Swaps in a Nanobody Against the Acetyltransferase RimI

The target is the [ribosomal protein bS18]-alanine N-acetyltransferase of an alphaproteobacterium, an enzyme that acetylates the N-terminal alanine of a ribosomal protein. The binder is a nanobody of 126 residues. Everything said here about structure and binding is computed, not measured, and whether any of these designs really binds is unknown. Residues are numbered sequentially along each chain, not by an antibody scheme.

Target sequence: MSEIKIRDAAFARTYADIHSACFSHGWNESTMRQMLLMPGAVGLIAYNRDEPVGIVMYAYSPEQADIVTFGVLPPYRGKHVSDELIEESFRFLAEKGIKEVFLEVAVDNEHAIALYQRHGFKEVGRRPDYYVRGDVKTDAFVMRIEL

Starting binder sequence: EVQLVESGGGLVQPGGSLRLSCAASGRTESLRAMAWFRQAPGQEREFVAGIIVRYGFTLYADSVRGRFTNSRDNSKNTLYLQMNSLRAEDTAVYYCAASRRFYGGDEDVPSFYDYWGQGTLVTVSS

In the starting model, CDR2 and CDR3 do most of the work. In CDR2, the binder's Ile52, Phe57 and Leu59 rest on the target's Met35, Phe57 also reaches Met38 and Ala41, and Arg54 and Tyr55 both engage the target's Asp66. In CDR3, Arg101, Phe102 and Tyr103 lie along the target strand holding Tyr130 and Tyr131, while Glu107 meets the target's Trp27. In CDR1, Arg32 sits uncomfortably near another positive charge, the target's Arg127. This design is the first baseline, and each mutant below is compared with the baseline of its moment.

Problem: Is a double swap, tyrosine in place of Arg32 (CDR1) and proline in place of Phe102 (CDR3), deleterious to binding of the target? Arg32 faces the like charge of the target's Arg127. Phe102 packs against the target's Val68 and makes a backbone hydrogen bond to its Tyr130.

Solution: Yes, strongly deleterious, by prediction. The baseline stays. The model finds no dependable placement for this mutant, so contacts cannot explain the loss. Removing a like-charge clash is evidently not enough by itself.

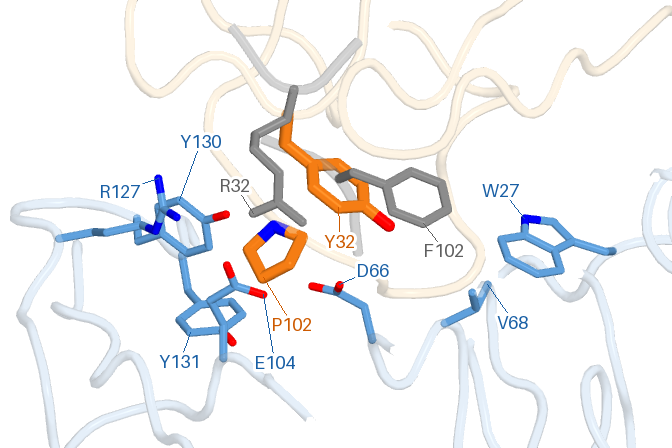
Close-up of tyrosine in place of Arg32 and proline in place of Phe102, old side chains gray, new ones orange and target residues blue, including Trp27, Val68, Arg127 and Tyr130. Throughout, dashed lines are the polar contacts of just the one model drawn; a bond that most other predictions lack is treated as absent in the text.

Problem: Evaluate the effect of leucine in place of Val53 (CDR2) and arginine in place of Ser99 (CDR3) on the affinity of the binder for the target. Neither old residue has a steady contact with the target.

Solution: Affinity is predicted to decrease, and the baseline is kept. The mutant has no trustworthy pose. Both swaps add bulk, which may disturb the loops, but the contacts do not show this.

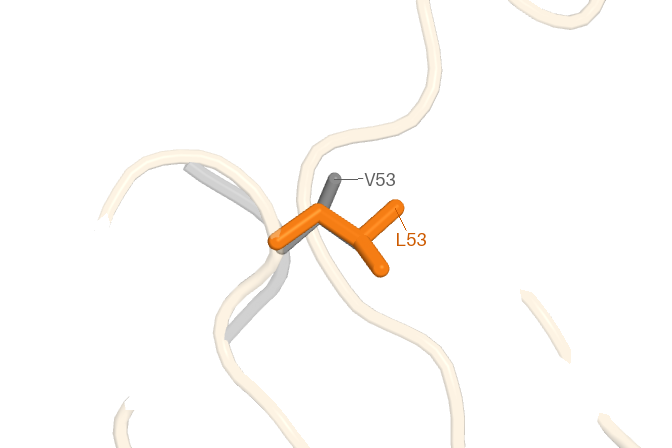
Close-up of leucine in place of Val53, with no target residue close enough to be drawn.

Problem: Suppose someone swapped in methionine for Tyr103 and asparagine for Gly105, both in CDR3. Would that be an upgrade for binding? Tyr103 packs on the target's Tyr130 and Tyr131, and Gly105 lightly brushes its His25 and Trp27.

Solution: No, more of a wash, as modelled; the baseline does not change. Met103 keeps only faint contact with the target's Trp27 and Val68, but Asn105 packs on Phe23 and gains a backbone hydrogen bond to His25. The likely reading is that the gain at one position offsets the loss at the other.

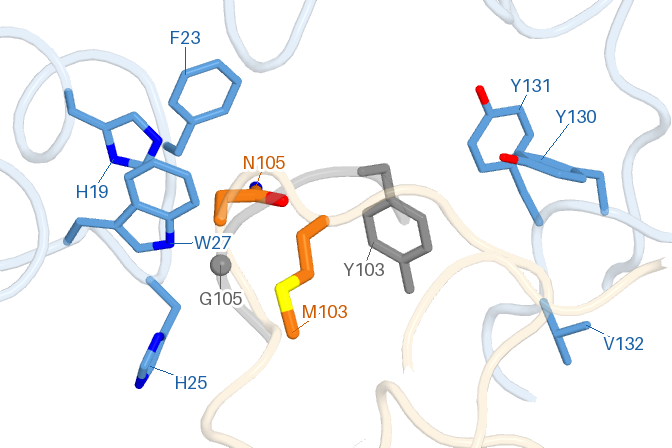
Close-up of methionine in place of Tyr103 and asparagine in place of Gly105, with the target's Phe23, His25, Trp27, Tyr130 and Tyr131.

Problem: Verdict on lysine in place of Arg32 (CDR1), isoleucine in place of Arg54 and tyrosine in place of Phe57 (both CDR2)? Arg54 forms a salt bridge with the target's Asp66, and Phe57 nestles among Met35, Met38, Gly40, Ala41 and Ala59. Arg32 still faces Arg127.

Solution: Detrimental, and heavily so, by prediction. The baseline stands. No reliable pose emerges. One plausible cost is that isoleucine, being uncharged, cannot pair with Asp66, though the three swaps are not separated.

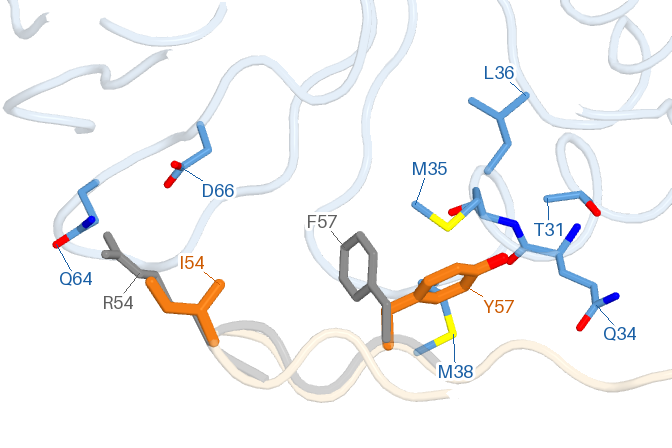
Close-up of isoleucine in place of Arg54 and tyrosine in place of Phe57, the mutant laid onto the earlier design's pose, with the target's Gln34, Met35, Met38 and Asp66.

Problem: Is glutamate in place of Ala33 (CDR1), together with alanine in place of Tyr55 (CDR2), deleterious to binding of the target? Ala33 has no steady contact. Tyr55 packs on the target's Ala59, Tyr60, Ser61 and Asp66, and hydrogen-bonds to Asp66.

Solution: Yes, expected to be severely deleterious, so the baseline remains. The mutant's pose is unresolved. Alanine lacks both the ring and the hydroxyl of tyrosine, which probably costs contact, but the new charge at 33 may share the blame.

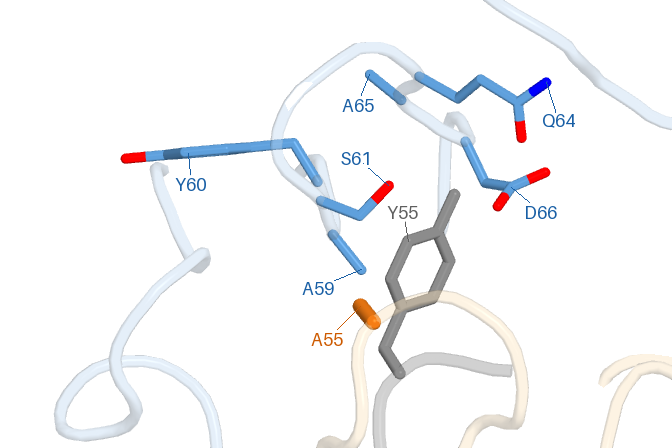
Close-up of alanine in place of Tyr55, with the target's Ala59, Tyr60, Ser61 and Asp66.

Problem: Evaluate the effect of tyrosine in place of Arg32, proline in place of Phe102 and proline in place of Glu107 on the affinity of the binder for the target. The first two swaps are those of the first mutant. The third removes a CDR3 side chain that packs on and hydrogen-bonds to the target's Trp27.

Solution: Affinity is predicted to increase, and all three swaps enter the baseline. The pose shifts: Pro102 packs on Tyr130, Pro107 lightly meets Trp27, Thr31 and Met35, and Arg54 now pairs with Glu104 instead of Asp66. Since the first two swaps fail without the third, proline at 107 appears to make the difference in this combination, perhaps by suiting the nonpolar face of Trp27 better than a charge does.

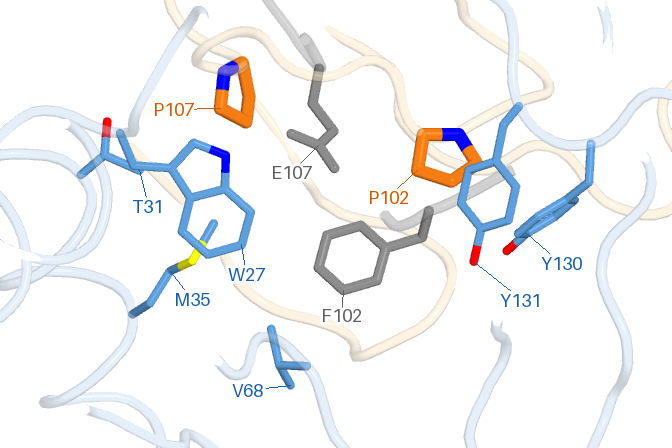
Close-up of proline in place of Phe102 and proline in place of Glu107, with the target's Trp27, Met35, Val68 and Tyr130.

Problem: Suppose someone swapped in asparagine for Arg101, methionine for Gly105 and proline for Asp106, all in CDR3. Would that be an upgrade for binding? Arg101 packs on the target's Tyr130 and hydrogen-bonds to the backbone of Asp129. Gly105 has a backbone hydrogen bond to Trp27. Asp106 packs on Trp27 and Thr31 and hydrogen-bonds to Asn28 and Thr31.

Solution: No, a downgrade, by prediction, and the baseline holds. Asn101 finds new contacts with Tyr131 and Val132, but Met105 and Pro106 only graze the target. Proline's side chain cannot hydrogen-bond, so the lost network at 106 is a likely cause.

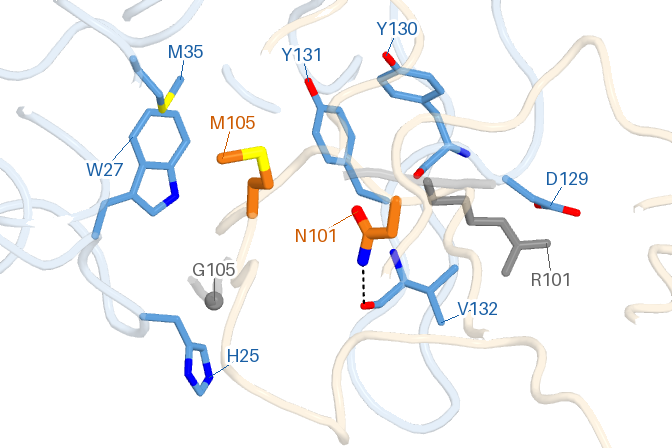
Close-up of asparagine in place of Arg101 and methionine in place of Gly105, with the target's His25, Trp27, Asp129, Tyr130 and Val132.

Problem: Verdict on proline in place of Phe57 (CDR2), with serine in place of Tyr103 and leucine in place of Asp108 (both CDR3)? Phe57 packs on the target's Met35, Met38, Ala41 and Ala59, Tyr103 on its Val132, and Asp108 hydrogen-bonds to its Asn28.

Solution: Detrimental by a wide margin, as computed; the baseline is unchanged. The mutant does not settle into a clear pose. Two aromatic rings and a hydrogen-bonding group disappear together, so the loss fits but cannot be assigned to one swap.

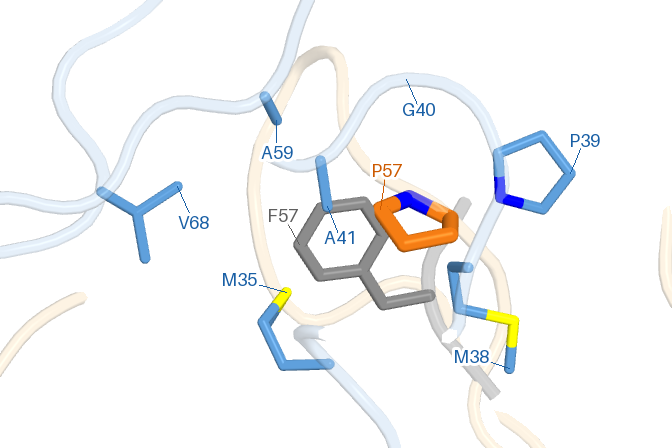
Close-up of proline in place of Phe57, with the target's Met35, Met38, Ala41 and Ala59.

Problem: Is glutamate in place of Ser111, with alanine in place of Asp114, deleterious to binding of the target? Both lie late in CDR3, and neither old residue steadily touches the target.

Solution: No; it is advantageous, by prediction, and both swaps join the baseline. The new residues do not touch the target either, so the contacts leave the gain unexplained. An indirect effect on the loop is possible.

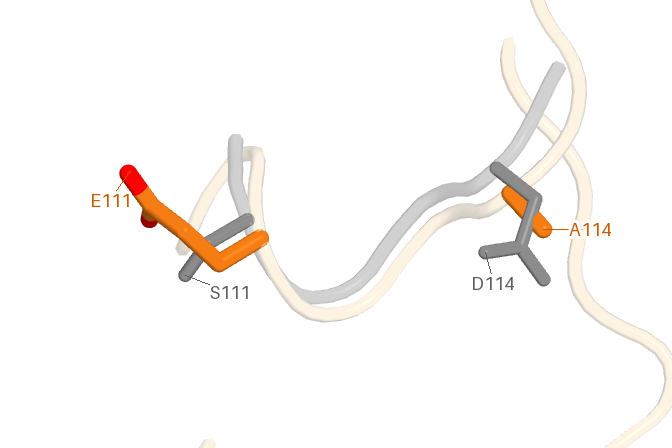
Close-up of glutamate in place of Ser111 and alanine in place of Asp114, with no target residue close enough to be drawn.

Problem: Evaluate the effect of serine in place of Arg54 (CDR2), leucine in place of Tyr103 and glutamate in place of Asp106 (both CDR3) on the affinity of the binder for the target. Arg54 pairs with the target's Glu104 and hydrogen-bonds to Tyr130. Tyr103 packs on Tyr131 and Arg133. Asp106 holds its network around His25, Trp27, Asn28 and Thr31.

Solution: Affinity is predicted to fall sharply, and the baseline stays. Leu103 keeps the old packing, but Ser54 and Glu106 make only slight contact. Serine carries no charge to pair with Glu104, and glutamate, though still negative, is longer than aspartate and seems to fit less well.

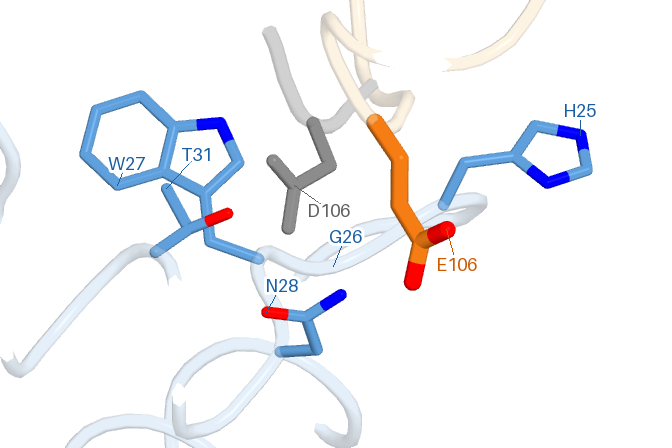
Close-up of glutamate in place of Asp106, with the target's His25, Gly26, Trp27, Asn28 and Thr31.

Problem: Suppose someone swapped in valine for Tyr55, aspartate for Phe57 (both CDR2) and tyrosine for Pro102 (CDR3). Would that be an upgrade for binding? Tyr55 packs on the target's Ala59, Asp66 and Val68, Phe57 on Met35, Met38, Ala41 and Ala59, and Pro102 on Tyr130.

Solution: No, a large downgrade, by prediction. The baseline is retained, and the mutant has no convincing pose. A charge at 57 is a poor match for methionines and alanines, a likely contributor among three.

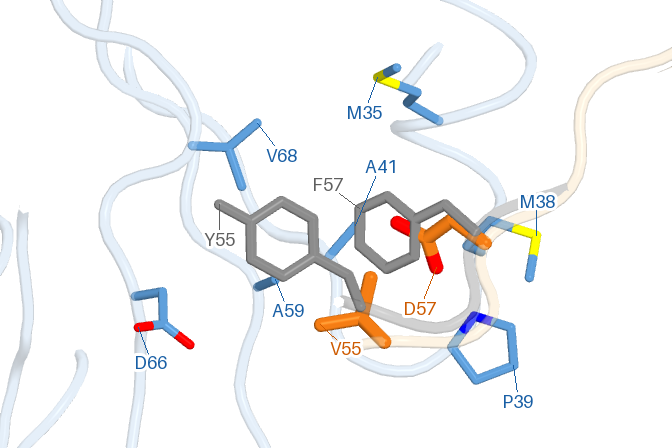
Close-up of valine in place of Tyr55 and aspartate in place of Phe57, the mutant laid onto the earlier design's pose, with the target's Met35, Met38, Ala59, Asp66 and Val68.

Problem: Verdict on serine in place of Thr58 (CDR2), alanine in place of Pro107 and serine in place of Asp108 (both CDR3)? Thr58 slightly touches the target's Gln34 and Met38, Pro107 packs on Trp27, and Asp108 hydrogen-bonds to Asn28.

Solution: Detrimental, and strongly, by prediction; nothing is carried forward. The model is unsure where this mutant sits. All three new side chains are smaller, so lost contact is a reasonable guess.

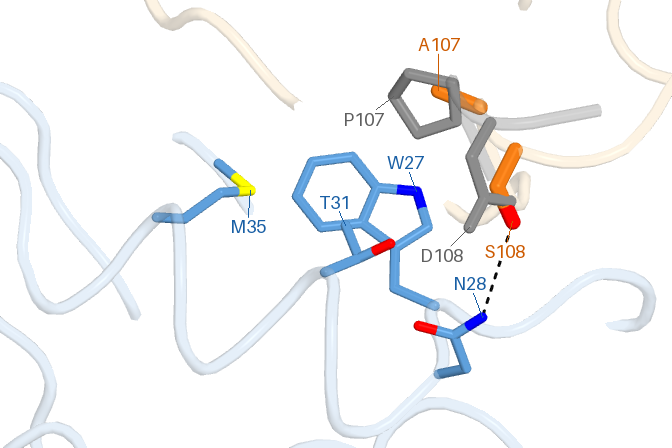
Close-up of alanine in place of Pro107 and serine in place of Asp108, with the target's Trp27, Asn28, Thr31 and Met35.

Problem: Is the set of valine in place of Ile52, aspartate in place of Gly56 (both CDR2) and asparagine in place of Asp106 (CDR3) deleterious to binding of the target? Ile52 packs on the target's Met35, Gly56 skims Met38, and Asp106 keeps its network.

Solution: Yes, deeply deleterious, as modelled, so the baseline persists. The pose shifts, and Val52 and Asp56 have no steady contact. Asn106 still hydrogen-bonds to the backbone of His25 and Gly26, but its bonds to Asn28 and Thr31 are gone. Valine's smaller size may explain the lost contact with Met35.

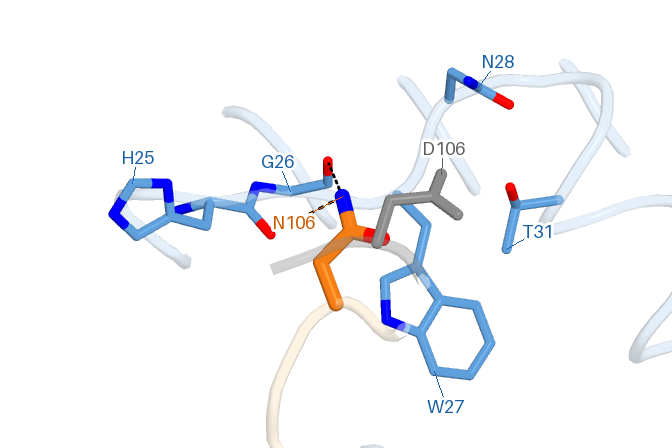
Close-up of asparagine in place of Asp106, with the target's His25, Gly26, Trp27, Asn28 and Thr31.

Problem: Evaluate the effect of glutamine in place of Leu59 (CDR2) and asparagine in place of Pro107 (CDR3) on the affinity of the binder for the target. Leu59 packs on the target's Thr31, Gln34 and Met35, and Pro107 on its Trp27.

Solution: Affinity is predicted to drop steeply, and the baseline is untouched. No firm pose is found. Both swaps put a polar side chain where a nonpolar one packs, which probably weakens the fit.

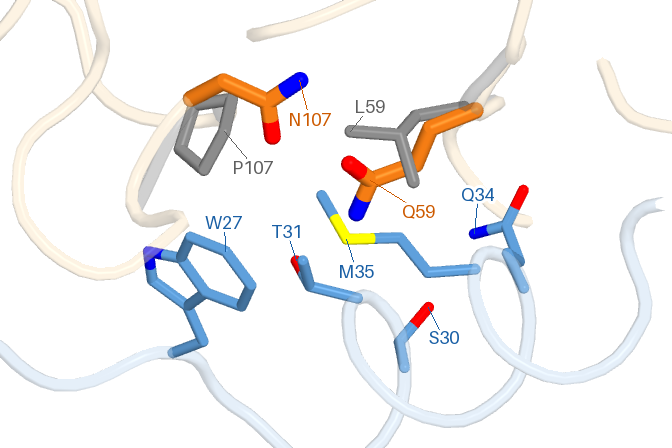
Close-up of glutamine in place of Leu59 and asparagine in place of Pro107, the mutant laid onto the earlier design's pose, with the target's Trp27, Thr31, Gln34 and Met35.

Problem: Suppose someone swapped in leucine for Ile52, valine for Phe57 and glycine for Leu59, all in CDR2. Would that be an upgrade for binding? All three old residues pack on the target's Met35. Phe57 also covers Met38, Ala41 and Ala59, and Leu59 covers Thr31 and Gln34.

Solution: No, a major downgrade, by prediction, and the baseline stays as it is. The pose is again uncertain. Valine and glycine are much smaller than the residues they replace, so a thinner nonpolar surface is the likely problem.

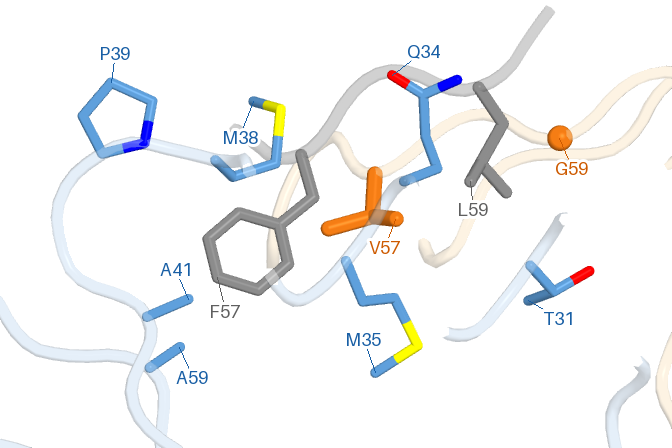
Close-up of valine in place of Phe57 and glycine in place of Leu59, with the target's Thr31, Gln34, Met35, Met38 and Ala41.

The overall best is therefore the baseline carrying five swaps: tyrosine in place of Arg32, proline in place of Phe102, proline in place of Glu107, glutamate in place of Ser111 and alanine in place of Asp114. It is predicted to bind far better than the starting design, with moderate confidence in its modelled interface.

Final binder sequence: EVQLVESGGGLVQPGGSLRLSCAASGRTESLYAMAWFRQAPGQEREFVAGIIVRYGFTLYADSVRGRFTNSRDNSKNTLYLQMNSLRAEDTAVYYCAASRRPYGGDPDVPEFYAYWGQGTLVTVSS

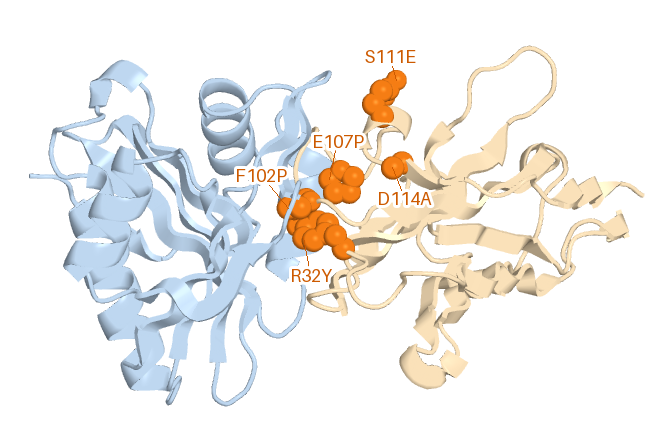
The whole final complex, target pale blue and binder pale orange, with the side chains that differ from the start as orange spheres.

What does this target want from a binder? The predictions favor a nonpolar CDR2 surface over the target's Met35 and its neighbors: isoleucine at 52, phenylalanine at 57 and leucine at 59. Every replacement tried at these positions falls in a much worse mutant, though always alongside other swaps. They also favor tyrosine at 55, and arginine at 54 to pair with an acidic target residue. In CDR3 they favor aspartate at 106 and 108 near the target's Asn28, and proline at 107 against Trp27. Proline at 102 is favored only in company with proline at 107. Position 103 is less clear, since methionine there comes out level in one pairing, while serine and leucine appear in much worse sets. The things to avoid are small, polar or charged side chains in the CDR2 nonpolar patch, and loss of the acid at 106, where even glutamate and asparagine come in losing combinations. The gain from the swaps at 111 and 114 shows that residues away from the interface can matter too, for reasons the contacts do not reveal.